# Side-chain changes in a minibinder against a phage gp6-like head-tail connector protein

Target sequence: MKASELKAADLAGYLRIEPDDLDKTETVMLEAFLNAARNYAQNYTGQTIERLDPHEDVAIAVLCLAGDLYTNRDMYTQLKGTGNSVQNQTVRSILNMYCVNFVPGESELLGEEEG

Starting binder sequence: SESERQIRKLRRKFEPVLRMARARAAEAAANAEGDEEEAEHAIYSENMVKDLERNMRKATEKLAELLAEDQ

The two are predicted to dock like this:
């Protein structure tokens, strides 16, 4: 299971949405949330999604994040913003394992490399 | 029109997600005062908002295309 290859049907299965209940509007929306989740993973780790594809746990993190976006399950922690839900902590724990070390273009995200 | 009705339906699904993402970004920005780790989290949270807004626009355009072809 590769993060770059996840489809609306995969996310629908994760969300327990019947495949026959996926209309064009739902399919487009699920794909948009998968794209947002993949972009988040790329920005968080500093790696392209293709570089993350060997790691099945990254695909799970993308599904979890997209699922949270879709169901508003993250409402439960939305005012915390710092990842107080178990799923948010799981996503971050997974993505932290694949963060690239310092990259010149990414050093601004760290903002403290003056030493 | 039916196309506009379906696009509004799509946007209504996105609105709670955007509201949640914006609230998380605002909380992260508030927590970023004097904390370098929270400042990085604020950047990621802001990027999530921008990505969701971009994906909503792209999804709206794609849905309009699909509905036009289905007629």
């Amino acid at each position: 299971m590769k993060a770059s290859e996840l489809k609306a049907a995969d996310l629908a299965g994760y969300l327990r949405i019947e495949p026959d209940d996926l209309d064009k509007t739902e399919t487009v929306m699920l794909e948009a949330f998968l794209n947002a989740a993949r972009n988040y993973a790329q920005n968080y780790t500093g790696q392209t999604i293709e570089r993350l594809d060997p790691h099945e746990d990254v695909a799970i993190a993308v599904l979890c994040l997209a699922g949270d976006l879709y169901t508003n399950r993250d409402m439960y922690t939305q005012l915390k913003g710092t990842g107080n839900s178990v799923q948010n902590q799981t996503v971050r724990s997974i993505l932290n394992m694949y963060c690239v070390n310092f990259v010149p273009g990414e050093s601004e995200l760290l903002g403290e490399e003056e030493g | 029109s039916e196309s506009e009705r379906q696009i509004r339906k799509l946007r209504r699904k996105f609105e709670p997600v955007l509201r949640m993402a914006r609230a998380r970004a605002a909380e992260a920005a508030a927590n970023a005062e004097g904390d370098e780790e929270e400042a990085e989290h604020a950047i990621y949270s802001e990027n999530m908002v921008k990505d969701l807004e971009r994906n909503m626009r792209k999804a709206t355009e794609k849905l309009a295309e699909l509905l036009a072809e289905d007629q």

The site lay mainly on the connector protein's helices and was met by two helices of the 71-residue binder. Binder Leu10, Phe14, Val17, Met48 and Leu52 covered a largely hydrophobic surface that included target Met29, Ala32, Phe33, Ala36, Tyr40 and Leu69, with salt bridges around it. All structures and binding outcomes described here were computed, and none was measured.

## The hydrophobic face and its margins

Following L63I, the complex showed impaired predicted binding relative to the starting design. Leu63, on the second helix, had rested against target Lys24 and Thr25, whereas the β-branched isoleucine met Thr25 and Val28. The binder shifted and its first helix exchanged several contacts, with Val17 leaving target Phe33, so the cost may have arisen away from the change itself.

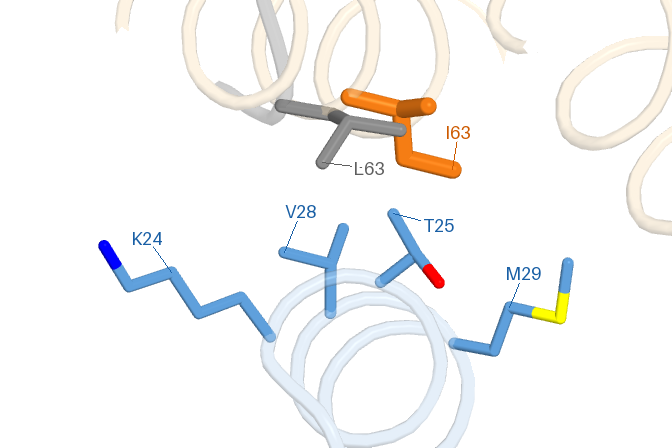
L63I beside target Lys24, Thr25, Val28 and Met29, with the old side chain gray, the new one orange and target residues blue. Dashes in these pictures mark polar contacts in a single prediction; only those that persist from model to model count as bonds in the text.

With L10Y+L52M+A59I, the target was predicted to be bound far worse than by the starting design. Leu10 had lain against target Thr25 and Met29, Leu52 against Phe33, Ala36 and Leu69, and Ala59 had grazed Val28 and Ala32. The mutant could not be placed reliably. Crowding was plausible, but no single change could be blamed.

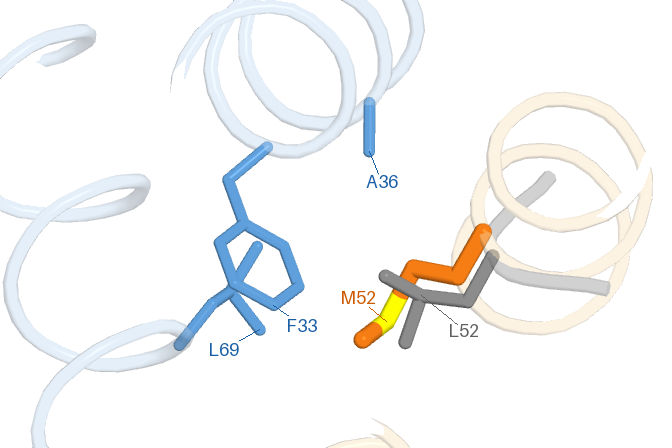
L52M, laid onto the earlier design's pose, with target Phe33, Ala36 and Leu69.

Predicted engagement by the F14H+E40S+L63A mutant fell sharply, and no dependable arrangement emerged. Phe14 had covered target Ala32 and Phe33, Leu63 had met Lys24 and Thr25, and Glu40 had lacked a regular partner. A more polar ring at 14 and a shorter side chain at 63 probably removed useful hydrophobic surface.

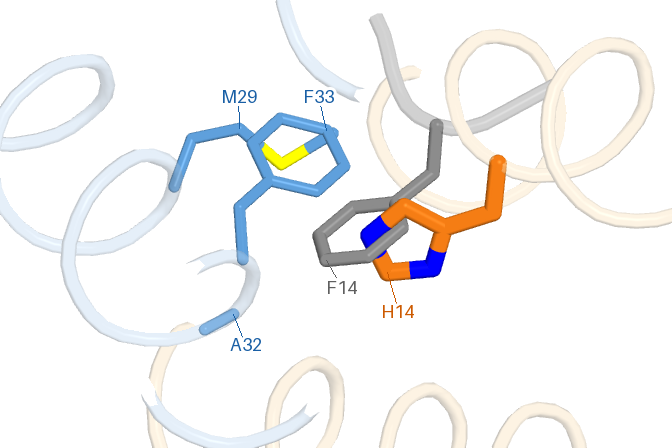
F14H with target Met29, Ala32 and Phe33.

Following A59Q, the modelled complex showed weaker binding, and the binder's position became uncertain. Alanine had only brushed target Val28 and Ala32, which suggested that this nonpolar spot was poorly suited to a longer, polar side chain.

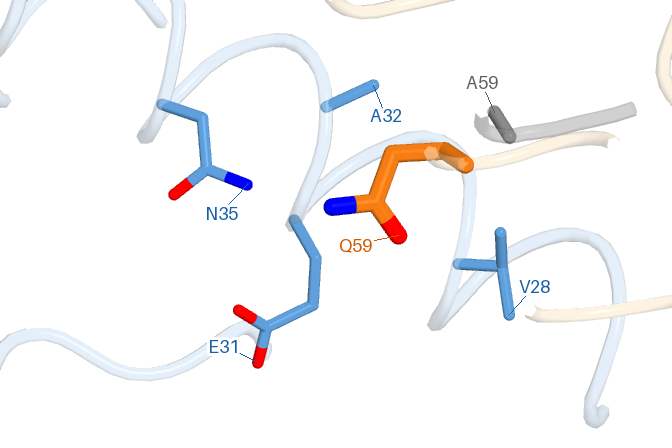
A59Q with target Val28, Glu31, Ala32 and Asn35.

After E40D, the target was expected to be bound about as well as before. Neither acid held a lasting contact from this second-helix position, and binder Leu52 lost touch with target Phe33 at no evident cost. The change was not kept.

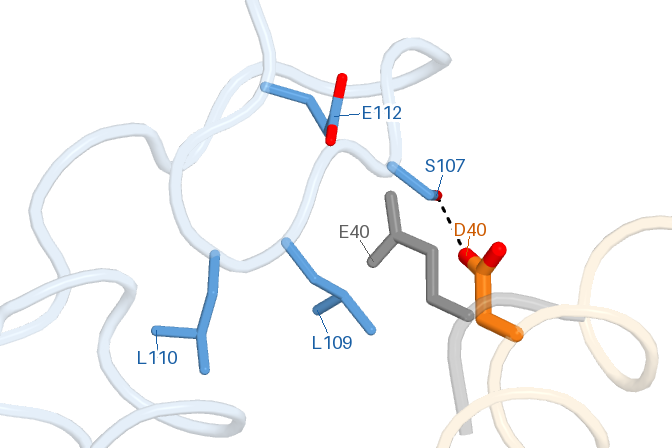
E40D with target Ser107, Leu109, Leu110 and Glu112.

Computed engagement by the L10E+E27H+L66E mutant waned greatly, leaving no trustworthy model of the complex. Glu27 had only skimmed target Lys80, as Leu66 had Lys24 and Val28, while Leu10 had sat against Thr25 and Met29. Burying a carboxylate at 10 was a likely penalty, although this mutant did not isolate it.

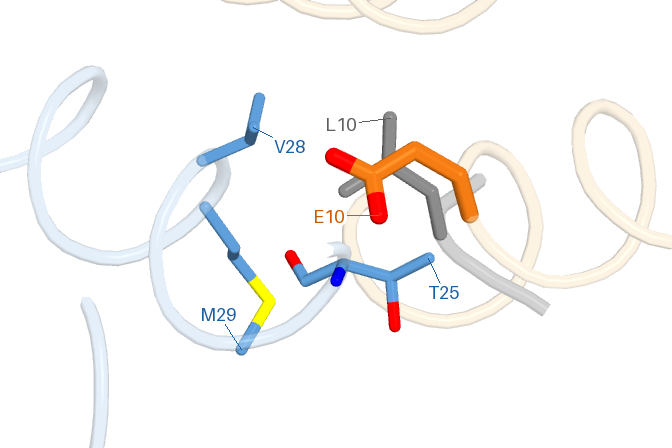
L10E with target Thr25, Val28 and Met29.

Following Y44K+N55D+A59M, predicted binding was severely impaired. Binder Tyr44 had leaned on the target's own Tyr44, and Asn55 on target Ala32, Asn35 and Ala36. The new contacts could not be assigned, so the lost ring, the charge at 55 and the bulk at 59 all remained possible causes.

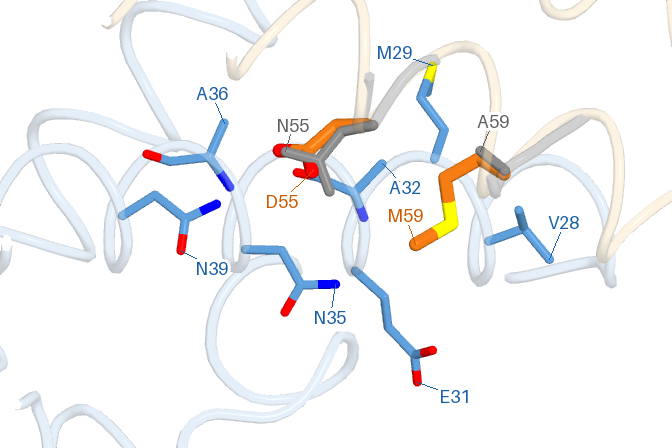
N55D+A59M, laid onto the earlier design's pose, with target residues including Val28, Ala32, Asn35 and Ala36.

With K13A, the target was predicted to be bound worse than by the working design, still the starting sequence. Lys13, on the first helix, had formed a salt bridge with target Glu26 and lain along Met29. Alanine kept neither interaction, presumably being too short, and the binder shifted.

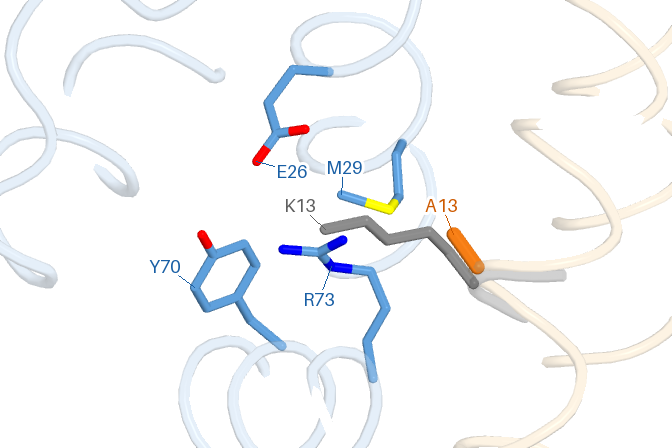
K13A with target Glu26, Met29, Tyr70 and Arg73.

## The surface around target Ala36 and Tyr40, and the polar rim

Predicted engagement by the Q6E+E40R+M48F mutant intensified, and it became the working design. Met48 had touched target Tyr40, whereas Phe48 reached Ala36, Leu69 and Met75 as well. Glu6 kept the hydrogen bond to target Thr25 but sat near the like-charged Asp23, and Arg40 only grazed target Tyr44 and Cys99. Binder Leu10 and Leu52 lost contact with target Thr25 and Phe33, respectively. Fuller coverage of hydrophobic surface by the ring was a plausible explanation, but the three changes were not separated.

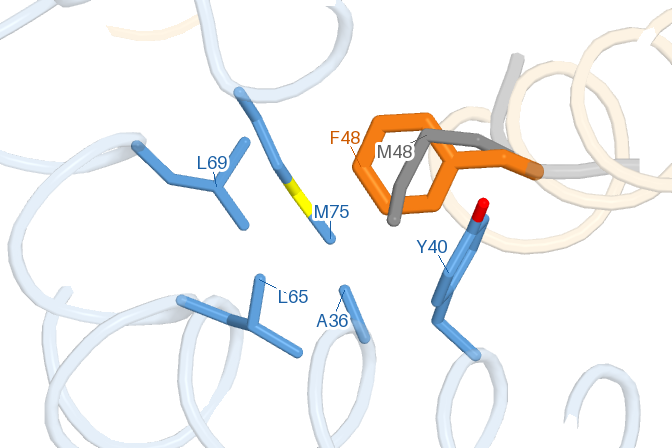
M48F with target Ala36, Tyr40, Leu65, Leu69 and Met75.

Following R24H, the complex showed essentially unchanged predicted binding. On the first helix, histidine replaced the salt bridge to target Asp74 with a hydrogen bond and stayed against Tyr76, suggesting that a full positive charge was dispensable. Arg24 was retained.

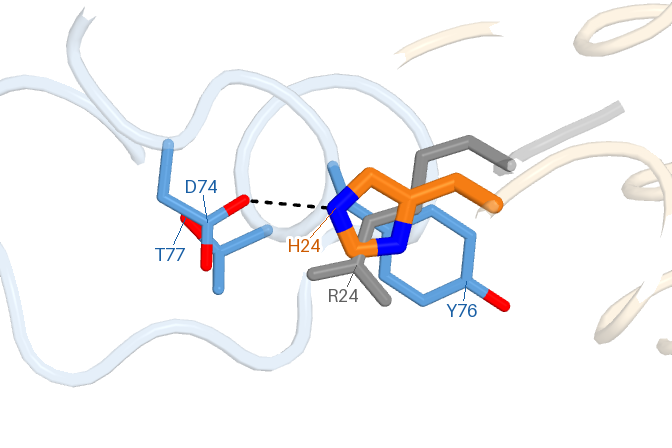
R24H with target Asp74, Tyr76 and Thr77.

After L10D+F48I+A59N, the target was expected to be bound far worse than by the working design, and no reliable placement was found. The changes put a charge where Leu10 had met target Met29, removed the ring lying against target Tyr40 and Leu69, and made position 59 larger and polar. Any of these could have contributed.

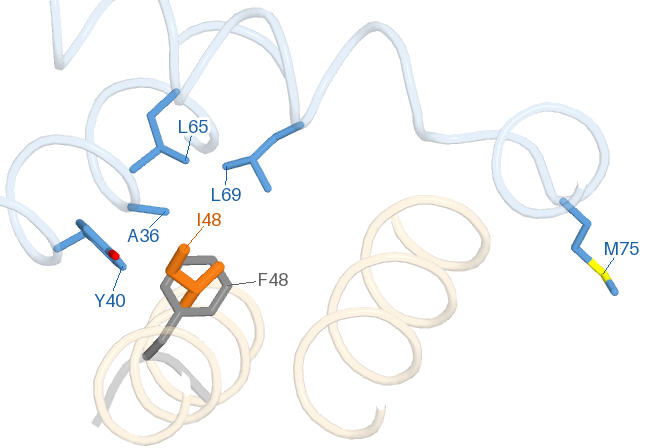
F48I with target Ala36, Tyr40, Leu65, Leu69 and Met75.

Modelled engagement by the E37D mutant persisted at about the same level. The shorter acid lost the salt bridge that Glu37, on the second helix, had made with target Arg92, so that pair apparently contributed little. The working design kept glutamate.

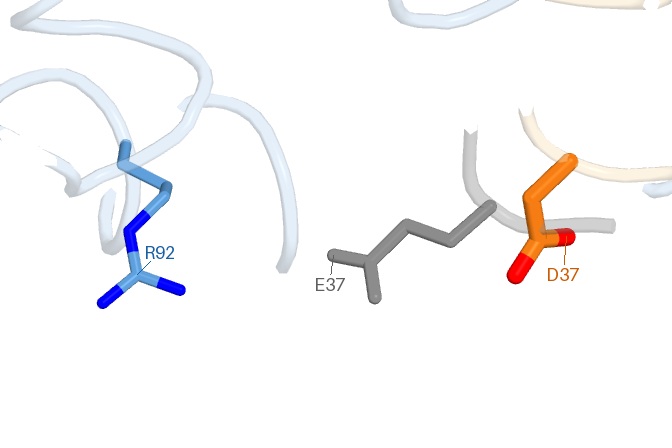
E37D with target Arg92.

Following N55Q, the complex showed improved predicted binding, and the change was carried forward. Glutamine lay against target Asn35 and Ala36 as asparagine had, while binder Asp51 moved its hydrogen bond from target Asn43 to Asn39. The longer neutral amide may have fitted this polar edge better, although such similar contacts explained the gain only in part.

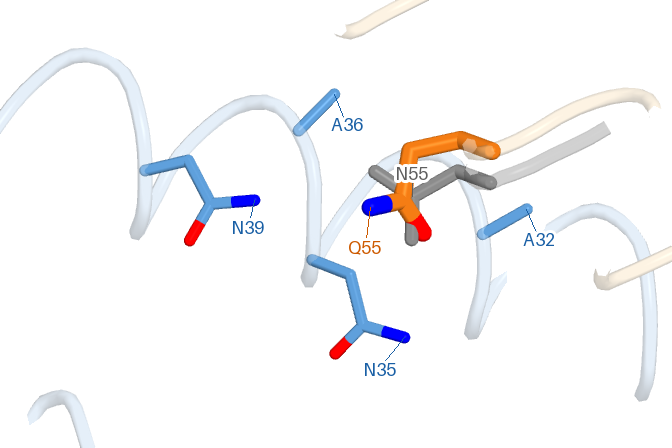
N55Q with target Ala32, Asn35, Ala36 and Asn39.

## Along the binder's first helix

With A23M, the target was predicted to be bound about as well as by the working design. Neither residue made a persistent contact in this comparison, so the added hydrophobic length seemed to go unused. Alanine stayed.

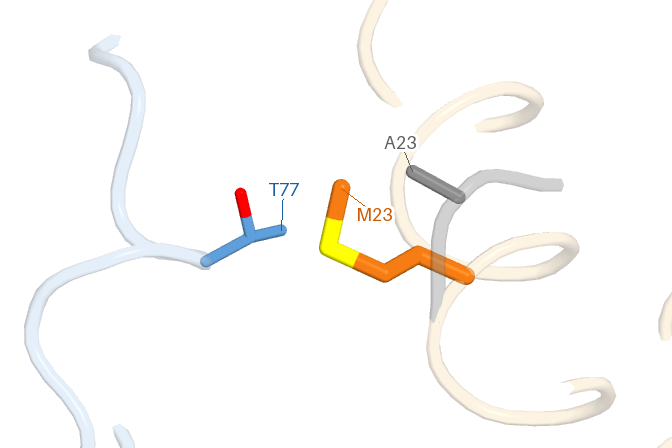
A23M with target Thr77.

Computed engagement by the L10E mutant dropped steeply. Leucine had covered target Met29, whereas glutamate lay against Thr25 in a displaced binder. Binder Phe14 picked up Met29, but Glu6 lost its hydrogen bond to target Thr25, and Lys13 its bond to the backbone of target Tyr70. Glu6 also moved away from target Asp23, without rescuing the result. Made alone, this change indicated that the nonpolar surface at Met29 tolerated an acid poorly.

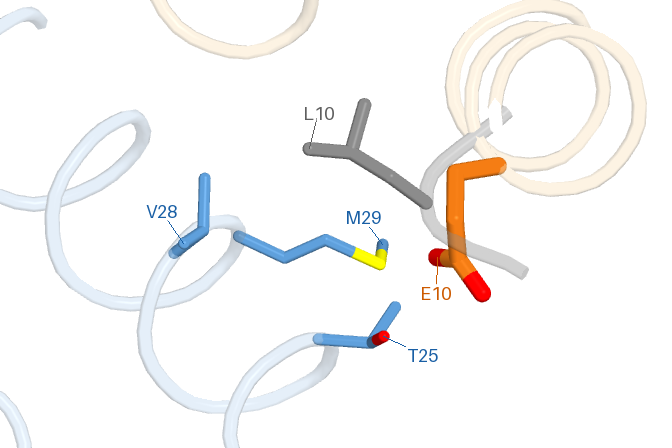
L10E with target Thr25, Val28 and Met29.

Following K13L, the modelled complex showed stronger binding, and the mutant became the working design. Lysine had by then been touching target Met29, Phe33 and Tyr70 and hydrogen bonding to the Tyr70 backbone. Leucine kept only Met29, but the binder resettled, bringing Leu10 onto target Thr25, Phe14 onto Met29 and Val17 onto Arg73. Taken with K13A, this suggested that position 13 needed enough hydrocarbon to reach Met29 more than it needed a charge.

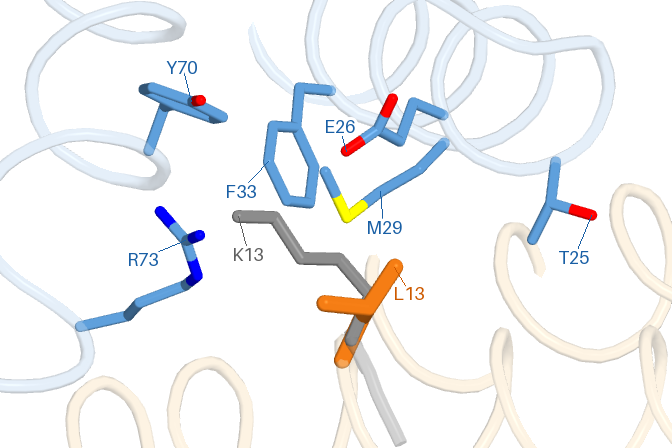
K13L with target Thr25, Glu26, Met29, Phe33, Tyr70 and Arg73.

After R24E, the target was expected to be bound about as well as by the working design. Arginine had at this stage paired with target Asp68 and leaned on Tyr76. Glutamate instead met target Asn84 and hydrogen bonded to Ser85, while binder Met20 left target Leu69. The new partners may have offset those lost, and the change was not adopted.

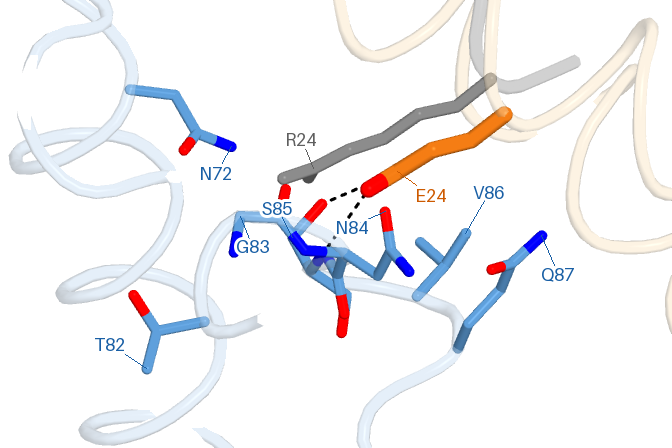
R24E with target residues including Asn72, Asn84 and Ser85.

## The interface as a whole

The best design carried Q6E+K13L+E40R+M48F+N55Q. It was predicted to bind far better than the starting design, with a confidently modelled interface.

Final binder sequence: SESEREIRKLRRLFEPVLRMARARAAEAAANAEGDEEEARHAIYSENFVKDLERQMRKATEKLAELLAEDQ

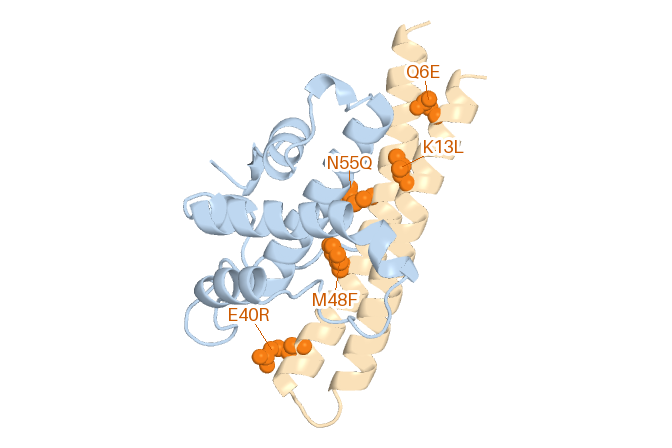
The final complex, with the target pale blue, the binder pale orange and side chains that differ from the start as orange spheres.

The predictions favored a continuous hydrophobic face across both binder helices. On the first, Leu10, Leu13 and Phe14 gathered around target Met29, with Phe14 and Val17 covering Phe33. On the second, Phe48 and Leu52 shared target Ala36 and Leu69, and the ring also reached Tyr40 and Leu65, although its benefit was seen only alongside other changes. Glutamine was preferred at 55, where it hydrogen bonded to target Asn35 in the final model, as were alanine at 59 and leucine at 63.

The predictions disfavored an acid at binder position 10, truncation to alanine at 13 and isoleucine at 63. Every mutant that enlarged position 59 also fared worse, though only glutamine was tested alone. Binder positions 23, 24, 37 and 40 tolerated the single changes tried, even when a salt bridge was lost, suggesting that a close nonpolar fit mattered more to this target than charge pairing at those rim positions.